Student: How does this antibody Fv sit on its target, a cytosolic protein from Lacticaseibacillus?

Target: METYNDVLKLLKRYGTYVHLGKRLYDMELVAIELDRLHKTGLLENSDYARAKIILNHAHEEEVRNPLKLTTRRKDTDDR

Starting design: VH: QVQLVQSGAEVKKPGSSVKVSCKASGGSFSRSIFSWVRQAPGQGLEWMGGIYLIRRTANYAQKFQGRVTITADESTSTAYMELSSLRSEDTAVYYCARDEYSPFTLPKMDVWGQGTMVTVSS VL: QSVLTQPPSVSGAPGQRVTISCTGGNSNIGYLSSVHWYQQLPGAAPKLLIYGSNRRPSGVPDRFSGSQSGTSASLAITGLQADDEADYYCQSTDLITDLGFFGGGTQLTVL

The two are predicted to dock like this:
Amino acid sequence: METYNDVLKLLKRYGTYVHLGKRLYDMELVAIELDRLHKTGLLENSDYARAKIILNHAHEEEVRNPLKLTTRRKDTDDR
Amino acid sequence: QVQLVQSGAEVKKPGSSVKVSCKASGGSFSRSIFSWVRQAPGQGLEWMGGIYLIRRTANYAQKFQGRVTITADESTSTAYMELSSLRSEDTAVYYCARDEYSPFTLPKMDVWGQGTMVTVSS
Amino acid sequence: QSVLTQPPSVSGAPGQRVTISCTGGNSNIGYLSSVHWYQQLPGAAPKLLIYGSNRRPSGVPDRFSGSQSGTSASLAITGLQADDEADYYCQSTDLITDLGFFGGGTQLTVL
């Protein structure tokens, strides 16, 4: 698990799909769901910690560069 | 702007307890994370514990577990650290520090108090 | 020793660049969490210098910068000034236990 998209794939495996179209709002929902999965014990500690680190870095990048709405994904979906 | 003012210096005997206060002004007290950090003379910073007011939870370093209690009083906007069973090696400057809770940032120590010298001598 | 390892001292001449490393924090998760950096001037309380490994609080000059890769973080100071002579600490938090950790500190001398 290396990227913010990998965190989204992790949540998808637990049945959570986060895509409201605004990246900062999506990140807030990702944070809430990661914390919920952690508190309930459904998410392994190492996965939770790595996912939170990735999320925190992605959030800092998004806050620093808010005009960077088209992120650096290998395939381009709607952005 | 957030400011933290700590209680004054204390001289204590071995085996006694000390309770240091940290009064916060500005910011949202209920969203605070308060951390307590000590520094023995000529030594580095040592994290003792912290309290998340939004969660109402406190966490303590293993070294201090059972001797330290961290609390807060919302009505006076004051955080407290109490250290019991004092020994000479507890002689240090004790700092409080505050951060505002964020789901995206690990707790940091954004604002620091001036420090409280606690001397433990027989 | 601390969970985070720093060199005990570094030095540089005025106008030069120095770096301070912070390595470790590899507990149960195999990765170093985000790192915060603090400056402590002689006789003063510590001050937040860098947070989230690379973010500067308002009022911190851009000659201070931070980075992180793997289990290592670094503080870089360019354009060294006499007033930079201080102790520097890295700090992180275990995401599972919420326990904070400081590095042992680095004394910066400006020659």

Tutor: It lies against the target's helices. With each chain numbered sequentially, heavy-chain Phe104 in CDR-H3 rests against target Met27, Glu28, Ala31, Leu55 and His59. Light-chain Leu95 and Ile96 in CDR-L3 cover target Asn45, Tyr48, Ala49 and Ile53. All structures and outcomes here are computed, and none has been measured.

Student: Does the light-chain Y31W/R55K variant come first?

Tutor: The opening step is heavy-chain P103S/F104Q/T105I, which is predicted to lose affinity. No reliable pose emerges. Removing the phenylalanine ring from its largely nonpolar patch may be responsible, though the mutations are not separated.

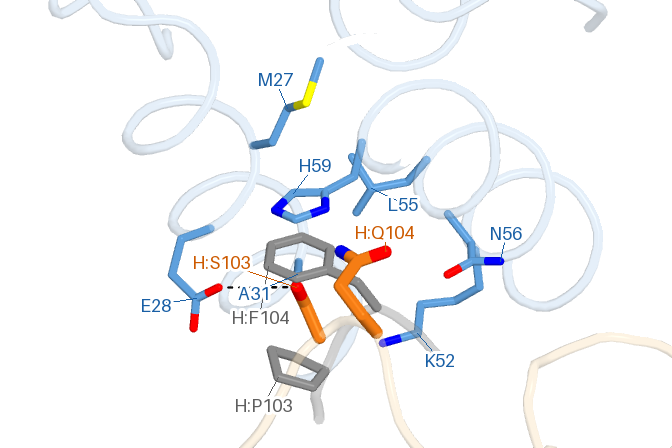
Heavy-chain F104Q and P103S near target Met27, Lys52 and Leu55, with old side chains gray, new ones orange and target residues blue. In every panel, a dashed line is a polar contact in that particular model; the discussion ignores those that don't recur across predictions.

Student: Tell me whether light-chain I29V/I96A gains or loses affinity.

Tutor: It loses predicted affinity, and its placement is uncertain. Both side chains shrink, and alanine probably cannot cover target Asn45 and Tyr48 as light-chain Ile96 does.

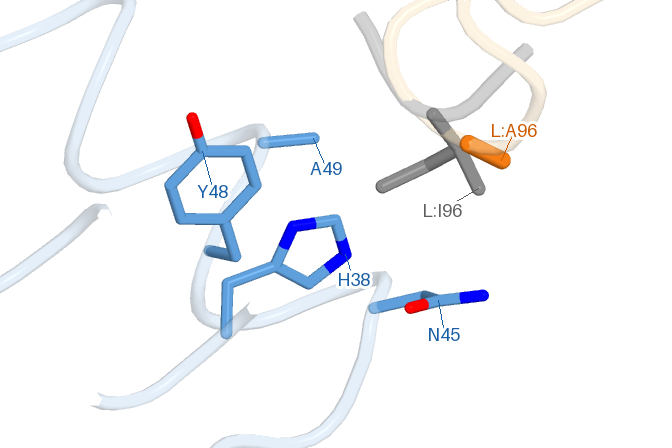
Light-chain I96A beside target Asn45 and Tyr48.

Student: Is light-chain Y31W/R55K bad news for binding?

Tutor: No, the prediction is good news, and this becomes the parent sequence, on which the next step builds. Where tyrosine grazes target Arg50 and Ile53, the broader tryptophan lies against Lys52, Ile53 and Asn56. Lysine forms a salt bridge with target Glu60, replacing arginine's hydrogen bond to its backbone. The pose shifts too, pairing heavy-chain Arg55 with target Asp35.

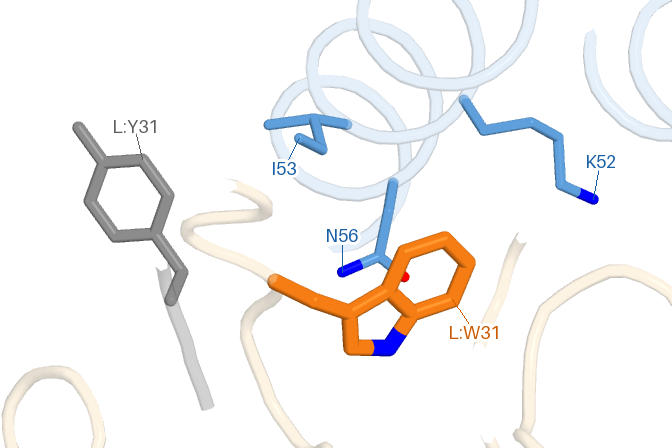
Light-chain Y31W near target Lys52, Ile53 and Asn56, with the old binder overlaid on the new pose.

Student: Does heavy-chain L106D with light-chain L95V make a weaker binder?

Tutor: Yes, a far weaker one is predicted, with no dependable pose. Light-chain Leu95 touches target Tyr48, Ala49 and Lys52, while heavy-chain Leu106 has no lasting contact. Either altered packing or the new charge could matter.

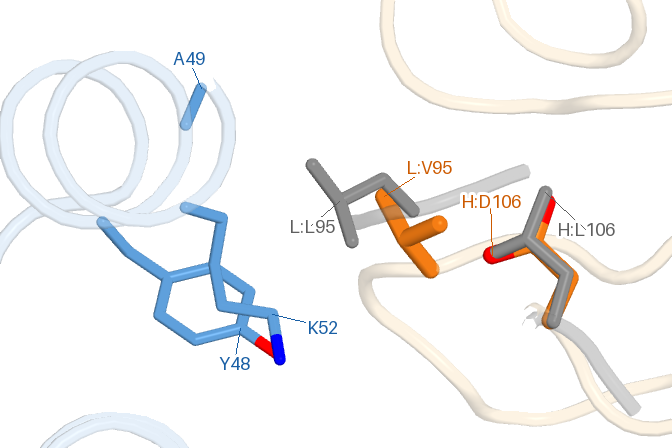
Light-chain L95V and heavy-chain L106D with target Tyr48, Ala49 and Lys52.

Student: Tag heavy-chain T105G/M109L with light-chain S33D: better, worse or tie?

Tutor: Better, as modelled, so it becomes the parent sequence. The glycine backbone and the aspartate both hydrogen-bond to target Asn56, which neither predecessor does. Glycine's flexibility may help the loop approach. Heavy-chain position 109 makes no steady contact either way.

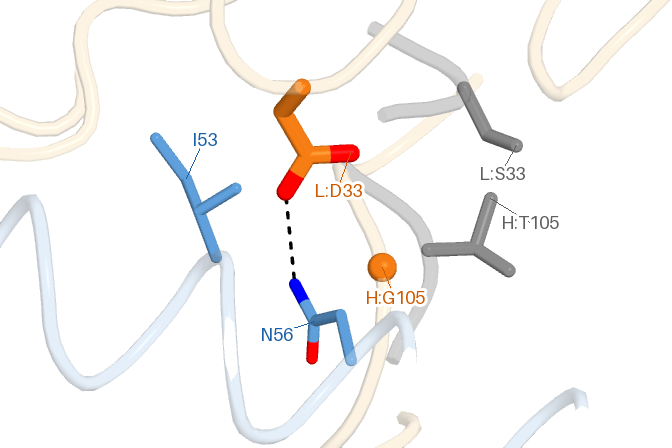
Light-chain S33D and heavy-chain T105G near target Ile53 and Asn56, with the old binder overlaid on the new pose.

Student: Does light-chain I29T/D33S/I96N lose affinity?

Tutor: Yes, a large loss is predicted, and the pose is unresolved. The isoleucines cover target Ala49, His38, Asn45 and Tyr48, and the aspartate bonds to Asn56. Small polar replacements plausibly undermine both kinds of contact.

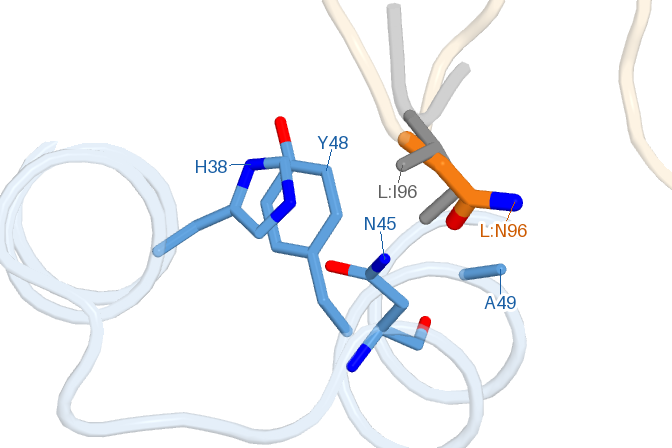
Light-chain I96N beside target His38, Asn45 and Tyr48.

Student: Does heavy-chain R55Y with light-chain L32F/L95I gain or lose affinity?

Tutor: Neither; predicted affinity is about unchanged, and the parent sequence stays. Tyrosine trades the salt bridge to target Asp35 for packing against Asp35, Arg36 and Lys39. Both light-chain positions leave target Ile53, with the isoleucine meeting Ala49 and Lys52 instead. Gains and losses may cancel.

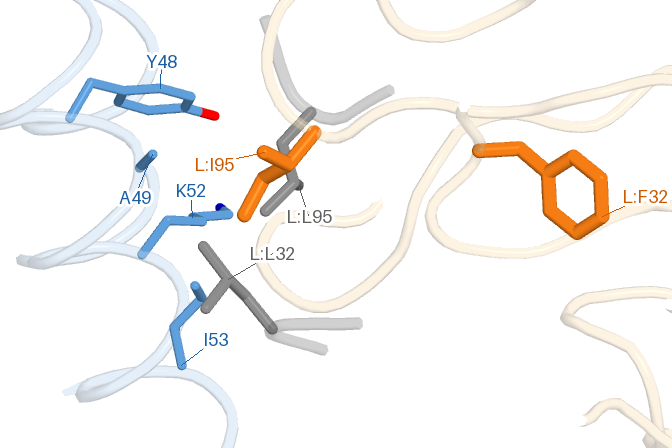
Light-chain L95I and L32F with target Ala49, Lys52 and Ile53.

Student: Is heavy-chain Y101R with light-chain L32I/L95V bad news?

Tutor: No, it is predicted good news and the new parent sequence. In a shifted pose, light-chain Val95 keeps leucine's contact with target Ile53, adds Ala49 and Lys52, and bonds to Lys52 through its backbone. The other new residues hardly engage the target. The same valine features in an earlier large loss, so context seems to matter.

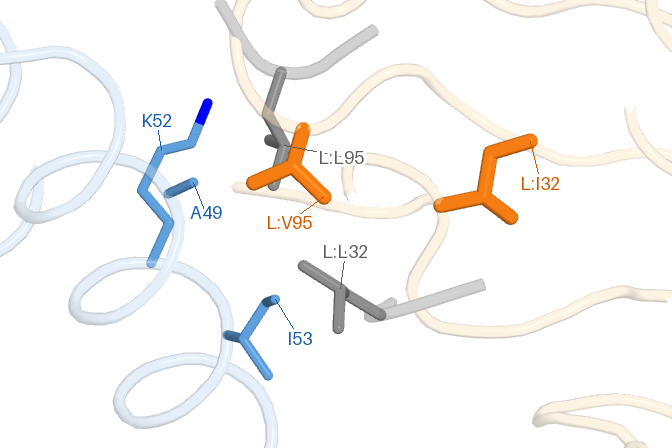
Light-chain L95V and L32I with target Ala49, Lys52 and Ile53.

Student: Does heavy-chain G105E with light-chain W31Y/I96V weaken binding?

Tutor: Yes, weaker binding is expected. Yet glutamate adds hydrogen bonds to target Asn56 and His59, and both smaller light-chain residues keep their partners around target Ala49. The contacts do not explain this loss.

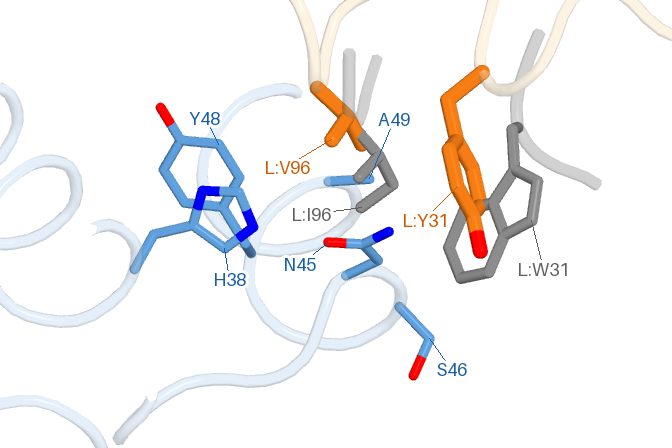
Light-chain I96V and W31Y near target Asn45, Ser46, Tyr48 and Ala49.

Student: Better, worse or tie for light-chain W31L/D98Q?

Tutor: Far worse, by prediction. Leucine gives up tryptophan's packing against target Ser46 and Ala49 and only brushes Ile53. Neutral glutamine cannot keep aspartate's salt bridge to target Lys52. Either loss could be costly.

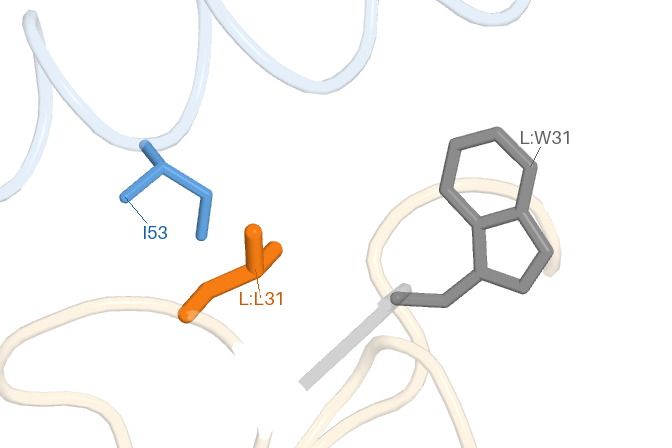
Light-chain W31L near target Ile53, with the old binder overlaid on the new pose.

Student: Does heavy-chain R55Y/P103I/F104E lose affinity?

Tutor: Yes, predicted affinity falls sharply, leaving no trustworthy pose. Glutamate would bring charge to target Met27, Ala31 and Leu55, a probable mismatch. Proline's contact with target His59 and arginine's bridge to Asp35 are also at stake.

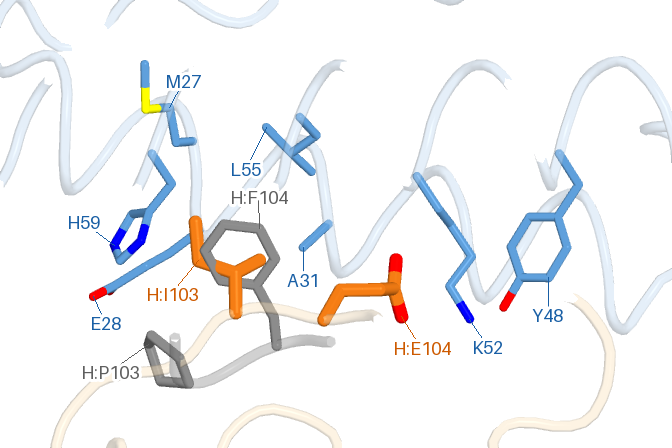
Heavy-chain F104E and P103I near target Met27, Ala31, Leu55 and His59.

Student: Tell me whether heavy-chain R101Q/F104Y/G105L gains or loses.

Tutor: Neither; computed affinity is similar, so the parent sequence stands. Tyrosine keeps phenylalanine's contacts and hydrogen-bonds to the backbone of target Glu28, suggesting that either ring fits. Leucine reaches target Lys52 and Asn56, and glutamine's backbone bonds to His59, without net benefit.

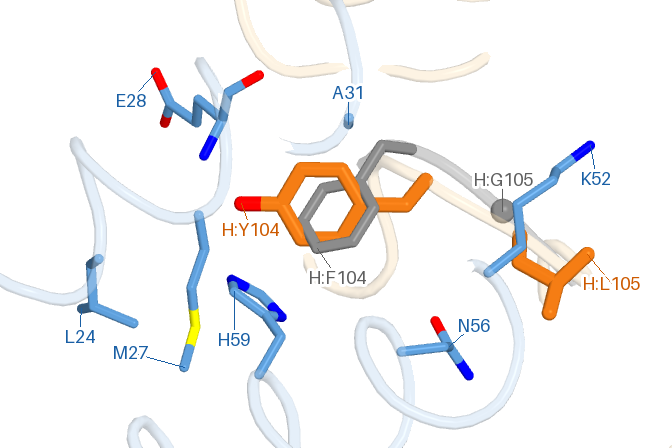
Heavy-chain F104Y and G105L near target Met27, Glu28, Lys52 and Asn56.

Student: Is heavy-chain I54N/G105Y bad news?

Tutor: Neither good nor bad in the prediction, and it is not kept. Asparagine touches target Glu28 as isoleucine does. Tyrosine adds packing against target Lys52, Leu55 and Asn56, perhaps offset by the light chain losing contact with target Ser46 and some packing at Ile53.

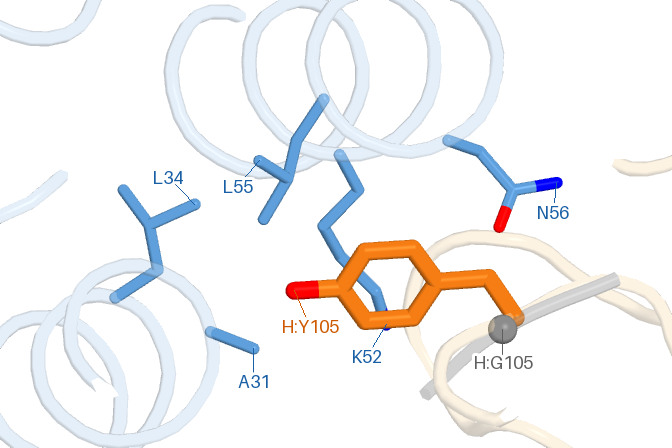
Heavy-chain G105Y beside target Lys52, Leu55 and Asn56.

Student: Does heavy-chain L106D/K108T make a weaker binder?

Tutor: Not weaker; it is predicted stronger and becomes the parent sequence. Aspartate only grazes target Asn56, where leucine packs, and heavy-chain position 108 has no stable contact before or after. The contacts leave this gain unexplained.

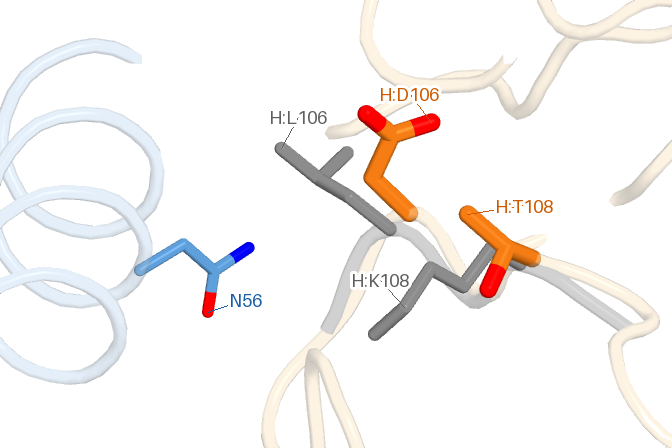
Heavy-chain L106D and K108T with target Asn56.

Student: Tag heavy-chain R101Q with light-chain W31E: better, worse or tie?

Tutor: Far worse, as computed. Glutamate abandons tryptophan's patch on target Ser46, Ala49 and Arg50 and merely skims His57. Glutamine loses only a faint touch on target His59 and appears in an earlier tie, so the missing ring is the likelier cause.

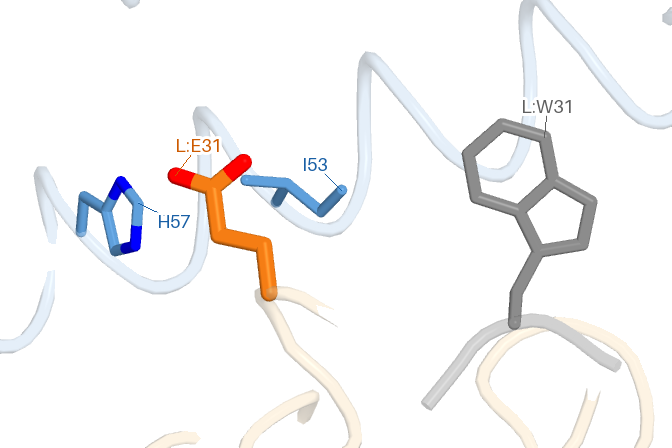
Light-chain W31E near target Ile53 and His57, with the old binder overlaid on the new pose.

Student: Does heavy-chain R31W/I54S with light-chain I96N lose affinity?

Tutor: Yes, a great deal in the prediction, and no pose is convincing. Heavy-chain Arg31 forms a salt bridge with target Glu28, which heavy-chain Ile54 also touches, while light-chain Ile96 covers target Asn45, Tyr48 and Ala49. The mutations probably disturb both patches.

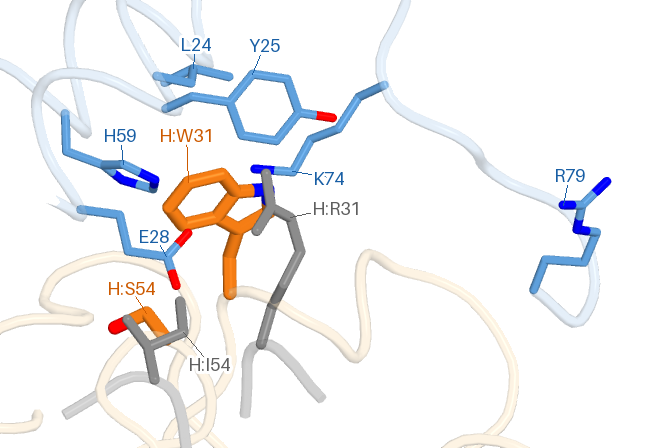
Heavy-chain R31W and I54S near target Leu24, Tyr25 and Glu28.

Student: Which design comes out best overall?

Tutor: The one with heavy-chain Y101R/T105G/L106D/K108T/M109L and light-chain Y31W/L32I/S33D/R55K/L95V. It is predicted to bind far better than the start, with a confidently modelled interface.

Final design: VH: QVQLVQSGAEVKKPGSSVKVSCKASGGSFSRSIFSWVRQAPGQGLEWMGGIYLIRRTANYAQKFQGRVTITADESTSTAYMELSSLRSEDTAVYYCARDERSPFGDPTLDVWGQGTMVTVSS VL: QSVLTQPPSVSGAPGQRVTISCTGGNSNIGWIDSVHWYQQLPGAAPKLLIYGSNKRPSGVPDRFSGSQSGTSASLAITGLQADDEADYYCQSTDVITDLGFFGGGTQLTVL

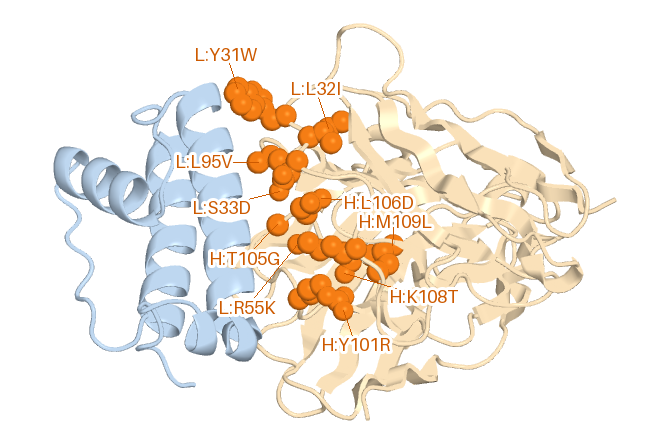
The final complex, with the target pale blue, the binder pale orange and side chains that differ from the start as orange spheres.

Student: What does this target want from a binder?

Tutor: The predictions favor an aromatic ring at heavy-chain position 104, against target Met27, Ala31, Leu55 and His59. They also favor light-chain Trp31, Val95 and Ile96 as nonpolar cover for the target helix from Asn45 to Ile53.

Around these sit complementary charges: heavy-chain Arg31 and Arg55 face target Glu28 and Asp35, and light-chain Lys55 and Asp98 face target Glu60 and Lys52. The backbone of heavy-chain Gly105 hydrogen-bonds to target Asn56, and light-chain Asp33 to target His57.

Variants with glutamine or glutamate at heavy-chain position 104, or smaller or more polar residues replacing light-chain Trp31 or Ile96, are disfavored, and extra contacts alone promise no gain. Since every step combines mutations, each single-position preference remains an inference.